# Fitting a nanobody to SETD9, edit by edit

The nanobody in this series covers a patch of human SET domain-containing protein 9 (SETD9) where helices meet loops. The surface mixes charged and hydrophobic side chains with exposed backbone. Every structure and outcome here is computed from models of the two proteins together, and none is measured.

The target sequence: MPGRLLRGLWQRWRRYKYRFVPWIALNLSHNPRTLRYVPEESKDKVISDEDVLGTLLKVFQALFLNDFNKQSEILSMLPESVKSKYQDLLAVEHQGVKLLENRHQQQSTFKPEEILYKTLGFSVAQATSSLISAGKGVFVTKGLVPKGAVVSMYPGTVYQKYEPIFFQSIGNPFIFRCLDGVLIDGNDKGISKVVYRSCNGRDRLGPLKMSDSTWLTSEIHNPLAVGQYVNNCSNDRAANVCYQEFDVPAVFPIELKQYLPNIAYSYDKQSPLRCVVLVALRDINQGEELFSNYYTIVS

The starting nanobody: QVQLQESGGGLVQPGGSLRLSCAASGFRFSYQVMNWVRQAPEKGLEWVSSITSSGGDTHYKDSVKGRFTVSRDNAKNTLYLQMNSLKPEDAAQYYCAKNTSESDRFDYRGQGTQVTVSS

Folding the sequences together gives this model.
């Protein structure tokens, strides 16, 4: 008797709670990628924030050094404490431009996916999914992904739970909802693309970019930033990655922020920038497609 | 419409000081990174300084670091550049600039203000 009444109240409560995310409610399609379910007992972190941070810094540092000729102009505009980390490379780069430029020019940059492989021992890329009608997916293209590795990042504009997400939410299957109601719009087209680029331009410090916008293009500079194309698991395809939320700490190196595939919608500095990484649940072999256990909002 | 009006330029002797101001309207000034850029005769536009929307972080071209100070007053929609120990190479037309979403180039508007350093 109380169970039927409480069940009815709980179902209304779930719908009432959903009213505070009106753009998602207005865009409820039968596409499960628009909504994420988070079981109440779920662990939201598989590895430590320190391990996530360490991995991102390692990859971003390697990407930065790979393209150092372009970075030296940016470094001239930064505090001496930042520039001192690169003093030896600045001296060699200056001399190399005059004396060794032909040799280093032919060997000065590797493709971002090669840097990922050299740094983490594996590489990932988007390609046509092995699932019929799923469109794109993400594959391990090189190497072995060990259990607990950060494999990818979910790109996009970050909205705090009270911030308005309007027309970009209509028919948008790439909205990721964090456990606390923070939204990430990972759509690389339409209004979502324009909004991300506008926020990136807003926050630029002279020539220094505060986020990566190349995930919106065919030539991405952060090879991890393909997470919006990781498909749901199913009964026939078990999940091999999970999503893990990460707040970017205040001490994050400013010269590496250009590789973060996320930017806050609002310039309000009271909350840290939310990122989402994908973490391997088991060893993942070369050639395997990534499948996540989506968290969806139950309407 | 974005409007930026610079003022405070003039003629100074080497080692002198000037304080530039930029009055802004037509956009949400307190939400924007603001920049100072300059253009000397027969030279391209040169970035000088940037300041975050809150004023919490400032950045300078190496040649002006320690001599120039950028600041802002978000209540008055005004950007400032305090220029001390001026050198002849600082002589230029100075502009304040707002970023644009579609370019790594500065959108600046107004006539600018001329800084002349006589030897």
């Amino acid at each position: 008797m109380p169970g039927r009444l409480l069940r009815g109240l709980w179902q209304r409560w779930r719908r009432y709670k959903y009213r505070f995310v009106p753009w998602i409610a207005l865009n409820l399609s039968h596409n499960p990628r628009t909504l994420r379910y988070v079981p109440e007992e779920s662990k939201d972190k598989v590895i430590s924030d320190e391990d996530v941070l360490g991995t991102l810094l390692k990859v971003f540092q390697a990407l930065f050094l790979n393209d150092f000729n372009k970075q030296s102009e940016i470094l001239s505009m930064l505090p001496e404490s930042v520039k001192s980390k690169y003093q030896d490379l600045l001296a060699v780069e200056h001399q190399g431009v005059k004396l060794l430029e032909n040799r280093h020019q032919q060997q000065s940059t590797f493709k971002p996916e090669e840097i990922l492989y050299k740094t983490l021992g594996f590489s990932v890329a988007q390609a046509t999914s092995s699932l019929i009608s799923a469109g794109k997916g993400v594959f391990v293209t090189k190497g072995l992904v060990p259990k607990g590795a950060v494999v990818s990042m979910y790109p996009g504009t970050v909205y705090q739970k009270y911030e308005p997400i309007f027309f970009q939410s209509i028919g948008n299957p790439f909205i990721f909802r964090c456990l606390d109601g923070v939204l990430i719009d990972g759509n690389d087209k339409g209004i979502s693309k324009v909004v991300y680029r506008s926020c990136n331009g807003r926050d630029r410090l002279g020539p220094l970019k505060m986020s990566d916008s190349t995930w919106l293009t065919s030539e991405i500079h952060n090879p991890l930033a393909v997470g919006q194309y990781v498909n749901n698991c199913s009964n026939d395809r078990a999940a091999n990655v999970c999503y893990q939320e990460f707040d970017v700490p205040a001490v994050f190196p400013i010269e590496l922020k250009q590789y973060l595939p996320n930017i806050a919608y609002s310039y309000d500095k009271q909350s840290p920038l939310r990122c989402v990484v994908l973490v391997a649940l088991r060893d993942i072999n070369q050639g395997e497609e990534l499948f996540s256990n989506y968290y969806t909002i139950v309407s | 419409q974005v409007q930026l009006q610079e003022s405070g330029g003039g003629l100074v002797q080497p080692g002198g000081s000037l304080r530039l101001s930029c009055a802004a309207s037509g956009f949400r000034f307190s939400y924007q990174v603001m920049n100072w850029v300059r253009q000397a005769p027969e030279k391209g536009l040169e970035w000088v300084s940037s300041i975050t929307s809150s004023g919490g972080d400032t950045h300078y071209k190496d040649s002006v670091k320690g001599r120039f100070t950028v600041s802002r007053d978000n209540a008055k929609n005004t950007l400032y550049l305090q220029m001390n120990s001026l050198k002849p190479e600082d002589a230029a037309q100075y502009y304040c600039a707002k970023n644009t979403s579609e370019s790594d180039r500065f959108d600046y508007r107004g006539q600018g203000t001329q800084v002349t350093v006589s030897s």

Residues are numbered sequentially along each chain, not by an antibody scheme. Each trial edits the parent, meaning the best design so far, and is compared with it. CDR1, CDR2 and CDR3 are the nanobody's binding loops.

1. What does an aromatic ring in CDR3, E102F, do? Prediction: The variant ranks lower than the parent. The binder's Glu102 only grazes the target's Arg197, and with phenylalanine the complex cannot be modelled reliably. Losing a negative charge near that arginine may be the cost.

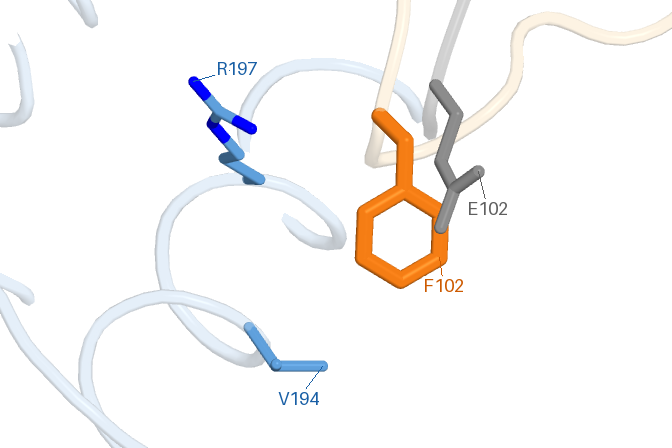
E102F beside target Val194 and Arg197, with the old side chain in gray, the new one in orange and target residues in blue. Dashes in these pictures mark polar contacts in a single prediction; the description keeps to bonds found in a majority of the models.

2. How does a small polar residue, E102S, fare at the same position? Prediction: It underperforms in silico. No dependable pose emerges to compare with glutamate's light touch on target Arg197. Serine and phenylalanine differ greatly in size but are both neutral, which suggests that charge matters here.

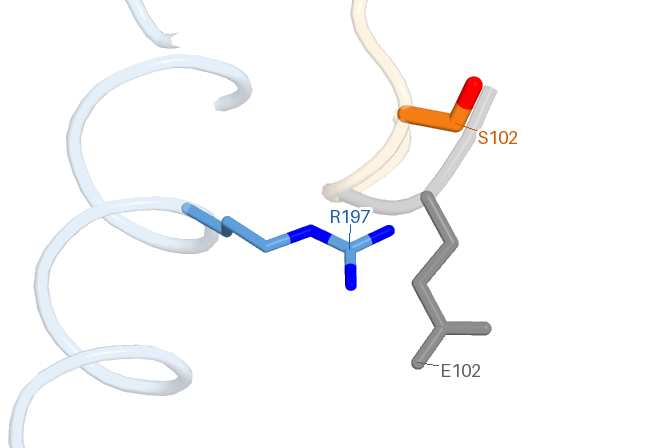
E102S, shown with target Arg197.

3. What about a shorter acid, E102D? Prediction: Predicted affinity rises, and this variant becomes the parent. Where glutamate scarcely met target Arg197, Asp102 rests against it and forms a salt bridge. It also contacts the target's Asn200 and Ser213, hydrogen bonds to that serine and makes a backbone hydrogen bond with target Lys209. The shorter side chain seems to place the charge better, outweighing hydrogen bonds lost by the binder's Lys65 and Asn99.

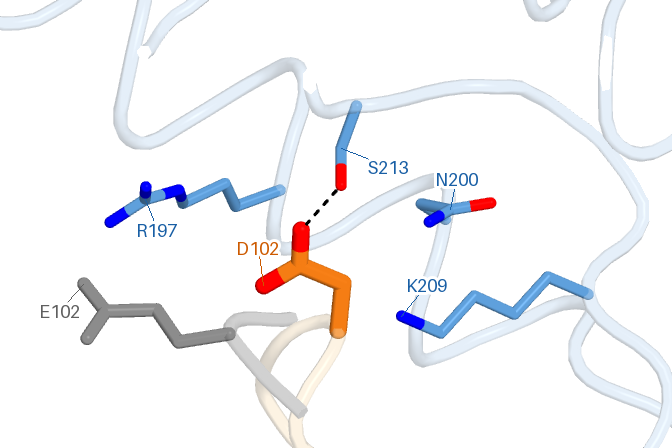
E102D, with the old binder laid onto the new pose, among target Arg197, Asn200, Lys209 and Ser213.

4. What happens with N35H in CDR1? Prediction: The edit is predicted to weaken binding. The binder's Asn35 hydrogen bonds to the backbone of target Gly206. The bulkier histidine may be unable to match that geometry, though its placement is too uncertain to tell.

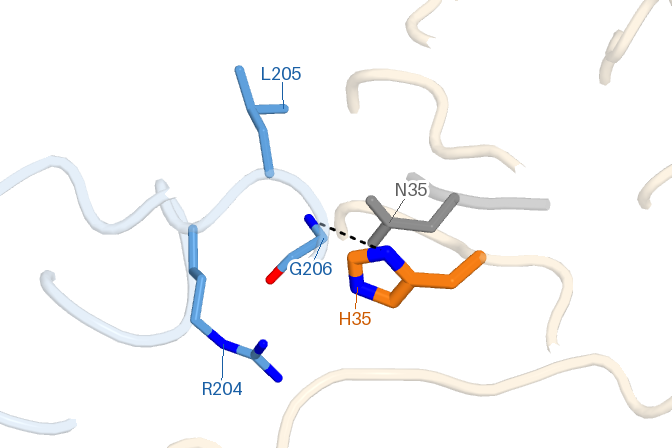
N35H next to target Arg204, Leu205 and Gly206.

5. How does trimming a CDR1 side chain with V33A play out? Prediction: The design ranks far lower. The binder's Val33 nestles against target Arg202, Asp203 and Leu205, and its backbone hydrogen bonds to that of Arg202. The alanine variant has no trustworthy pose, but valine's branched side chain probably provides packing that a methyl group cannot.

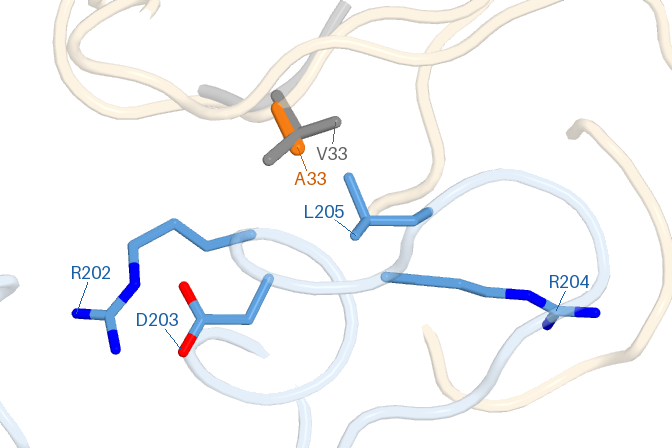
V33A with target Arg202, Asp203, Arg204 and Leu205.

6. What follows from exchanging an acid for an amide in CDR3, D104Q? Prediction: Predicted affinity falls sharply. In the parent, Asp104 forms salt bridges with target Arg204 and Lys209. The variant yields no reliable complex, and a likely reason is that neutral glutamine cannot replace those charge pairings.

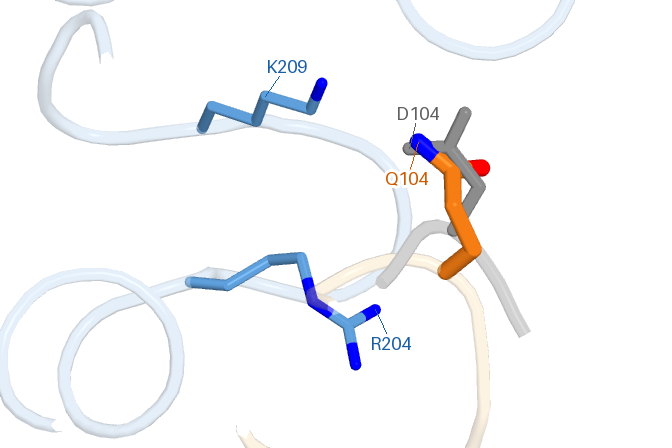
D104Q near target Arg204 and Lys209.

7. How does an acid in CDR2, H59E, compare? Prediction: It underperforms by a wide margin in silico. The binder's His59 lies against target Leu205, while the glutamate variant cannot be placed with confidence. A carboxylate is costly to strip of water and is plausibly a poor neighbour for leucine.

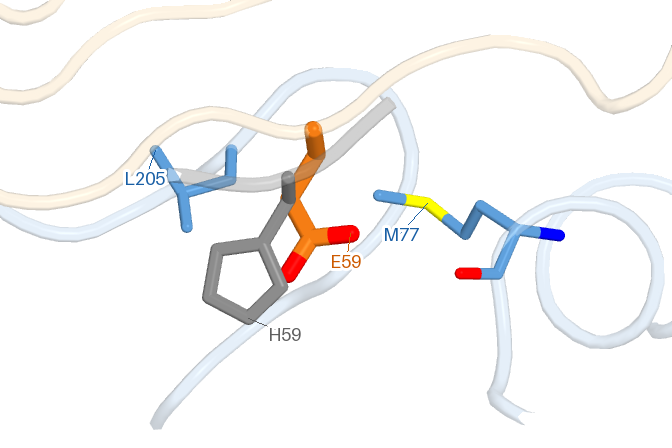
H59E alongside target Met77 and Leu205.

8. How does a larger ring there, H59Y, compare? Prediction: The edit is predicted to strengthen binding greatly, and it is carried forward. Histidine touched only Leu205 on the target, whereas Tyr59 also reaches Met77, Leu78 and Ile254. Covering this hydrophobic patch probably explains the gain. Elsewhere, the binder's Lys65 picks up hydrogen bonds to the target backbone, while its Asp104 loses the salt bridge with target Lys209.

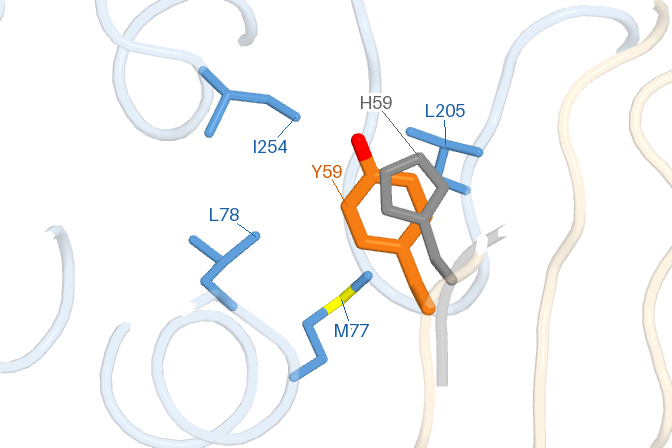
H59Y alongside target Met77, Leu78, Leu205 and Ile254.

9. What does Y31M+S50T do across CDR1 and CDR2? Prediction: The pair ranks lower than the parent. The binder's Met31 touches target Tyr267 as Tyr31 did, and Thr50 keeps serine's contact with target Leu205 and its hydrogen bond to the Gly206 backbone. These local contacts do not explain the drop. Nearby, the binder's Val33 and Tyr59 lose some contacts while its Asn99 gains hydrogen bonds, and neither edit can be blamed alone.

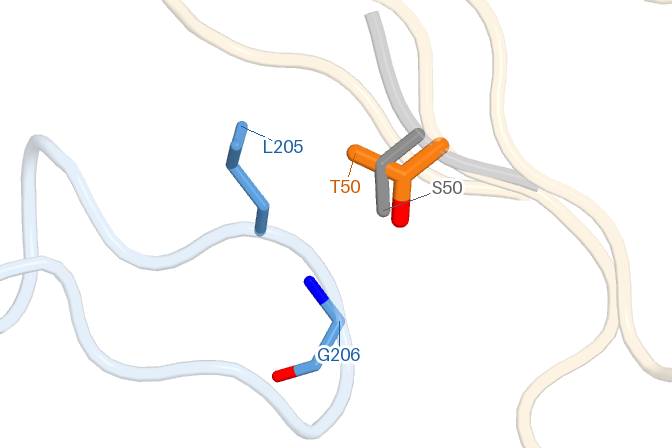
S50T from Y31M+S50T, with target Leu205 and Gly206.

10. What about a pairing that reaches into CDR3, S50T+S103W? Prediction: Predicted affinity falls. The binder's Thr50 again keeps serine's contacts, and Trp103 leans on target Lys209, where Ser103 only brushed target Arg197. As in trial 9, the binder's Val33 loses its backbone hydrogen bond with target Arg202 and its contact with Asp203. The shared threonine may be responsible, but it is never tested alone.

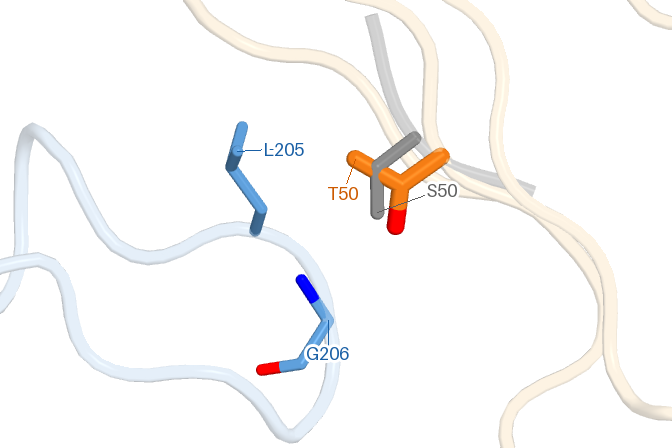
S50T from S50T+S103W, with target Leu205 and Gly206.

11. What comes of shrinking one side chain and enlarging another, S50A+N99Y? Prediction: The pair slightly outperforms the parent in silico and takes its place. The binder's Ala50 still touches target Leu205 but gives up serine's hydrogen bond to the Gly206 backbone. In CDR3, Asn99 touched and hydrogen bonded to target Gly201; Tyr99 lies along Gly201, Arg204 and Gly206 and bonds to the Gly206 backbone. Tyrosine may be taking over serine's role, though the edits' effects cannot be separated. Contacts lost by the binder's Asp102 and Phe106 may limit the gain.

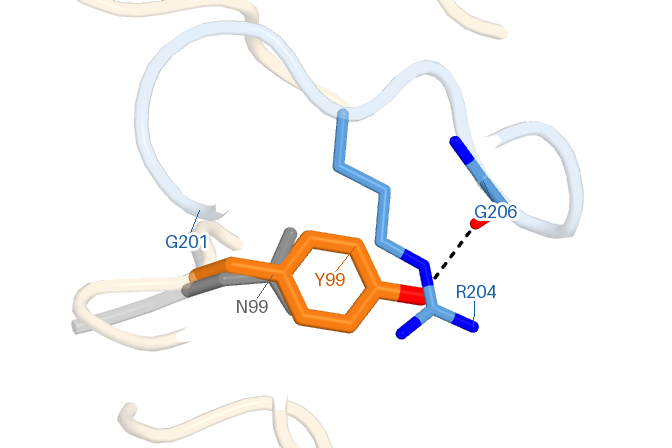
N99Y from S50A+N99Y, with target Gly201, Arg204 and Gly206.

12. How does a long, positive side chain in CDR1, V33R, fare? Prediction: It ranks far below the parent. The binder's Arg33 gains a salt bridge and a hydrogen bond with target Asp203 and keeps most of valine's contacts, but no longer packs against target Arg202. The binder's Asp102 also loses packing with target Arg197. These mixed changes do not readily explain so large a drop. Taken with V33A, the result suggests a site suited to valine's size and shape.

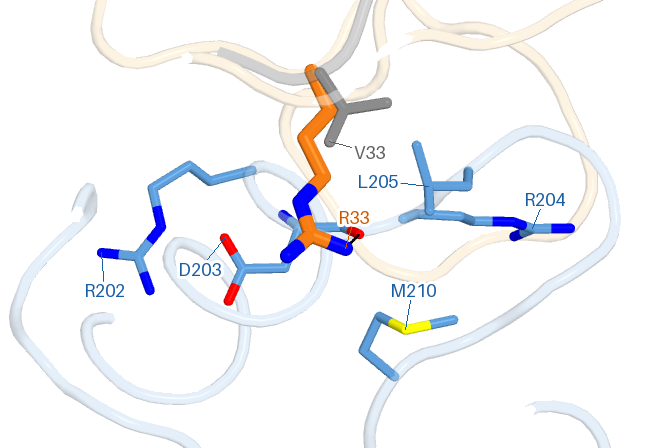
V33R among target Arg202, Asp203, Arg204, Leu205 and Met210.

13. What is the effect of replacing a ring with a branched chain, Y31I? Prediction: Predicted affinity is about the same, and the parent stays. The binder's Ile31 keeps tyrosine's contact with target Tyr267 and adds one with target Arg202, to no clear benefit. An aromatic ring appears dispensable here.

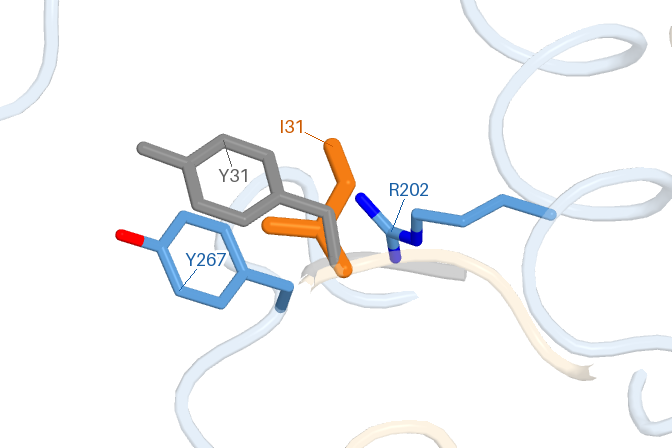
Y31I beside target Arg202 and Tyr267.

14. What does a positive charge in CDR2, Y59K, do? Prediction: The edit is predicted to weaken binding. In this parent Tyr59 covers target Met77, Leu205 and Ile254, while Lys59 retains only Met77. Together with the histidine and glutamate results, this suggests that the patch prefers a large, uncharged ring.

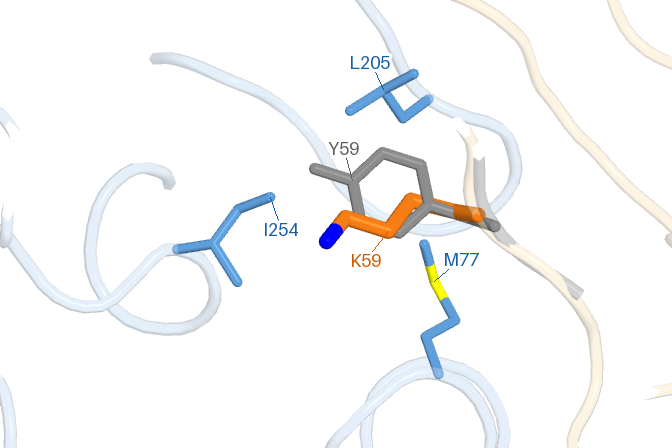
Y59K with target Met77, Leu205 and Ile254.

The best design overall carries E102D+H59Y+S50A+N99Y. It ranks far higher than the start, and its interface is predicted with confidence.

Its sequence: QVQLQESGGGLVQPGGSLRLSCAASGFRFSYQVMNWVRQAPEKGLEWVSAITSSGGDTYYKDSVKGRFTVSRDNAKNTLYLQMNSLKPEDAAQYYCAKYTSDSDRFDYRGQGTQVTVSS

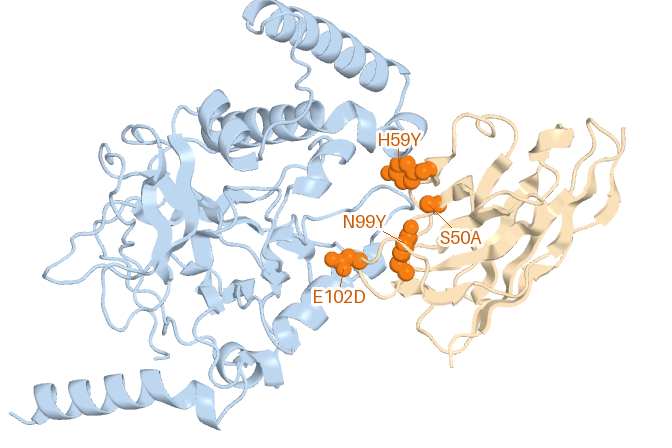
The whole final complex, with SETD9 in pale blue, the nanobody in pale orange and side chains that differ from the start as orange spheres.

The predictions favor a binder that fits closely around the target's Gly201 to Gly206 stretch. On the nanobody, that means a compact, branched Val33, with Asn35 and Tyr99 hydrogen bonding to the target backbone. Tyr99 is supported only together with the small Ala50, and only by a slight margin. The binder's position 59 does best with a broad aromatic side chain over target Met77, Leu205 and Ile254. In CDR3, short acids at 102 and 104 pair with target Arg197 and Arg204. The framework's Trp47, Asp62 and Lys65 also meet the target but go untested, and the binder's position 31 accepts tyrosine or isoleucine.

In the nanobody, the predictions argue against neutralizing either of those CDR3 acids, putting a charge at 59, using histidine at 35, or replacing Val33 with something much smaller or longer and charged. More tentatively, they also disfavor threonine at 50.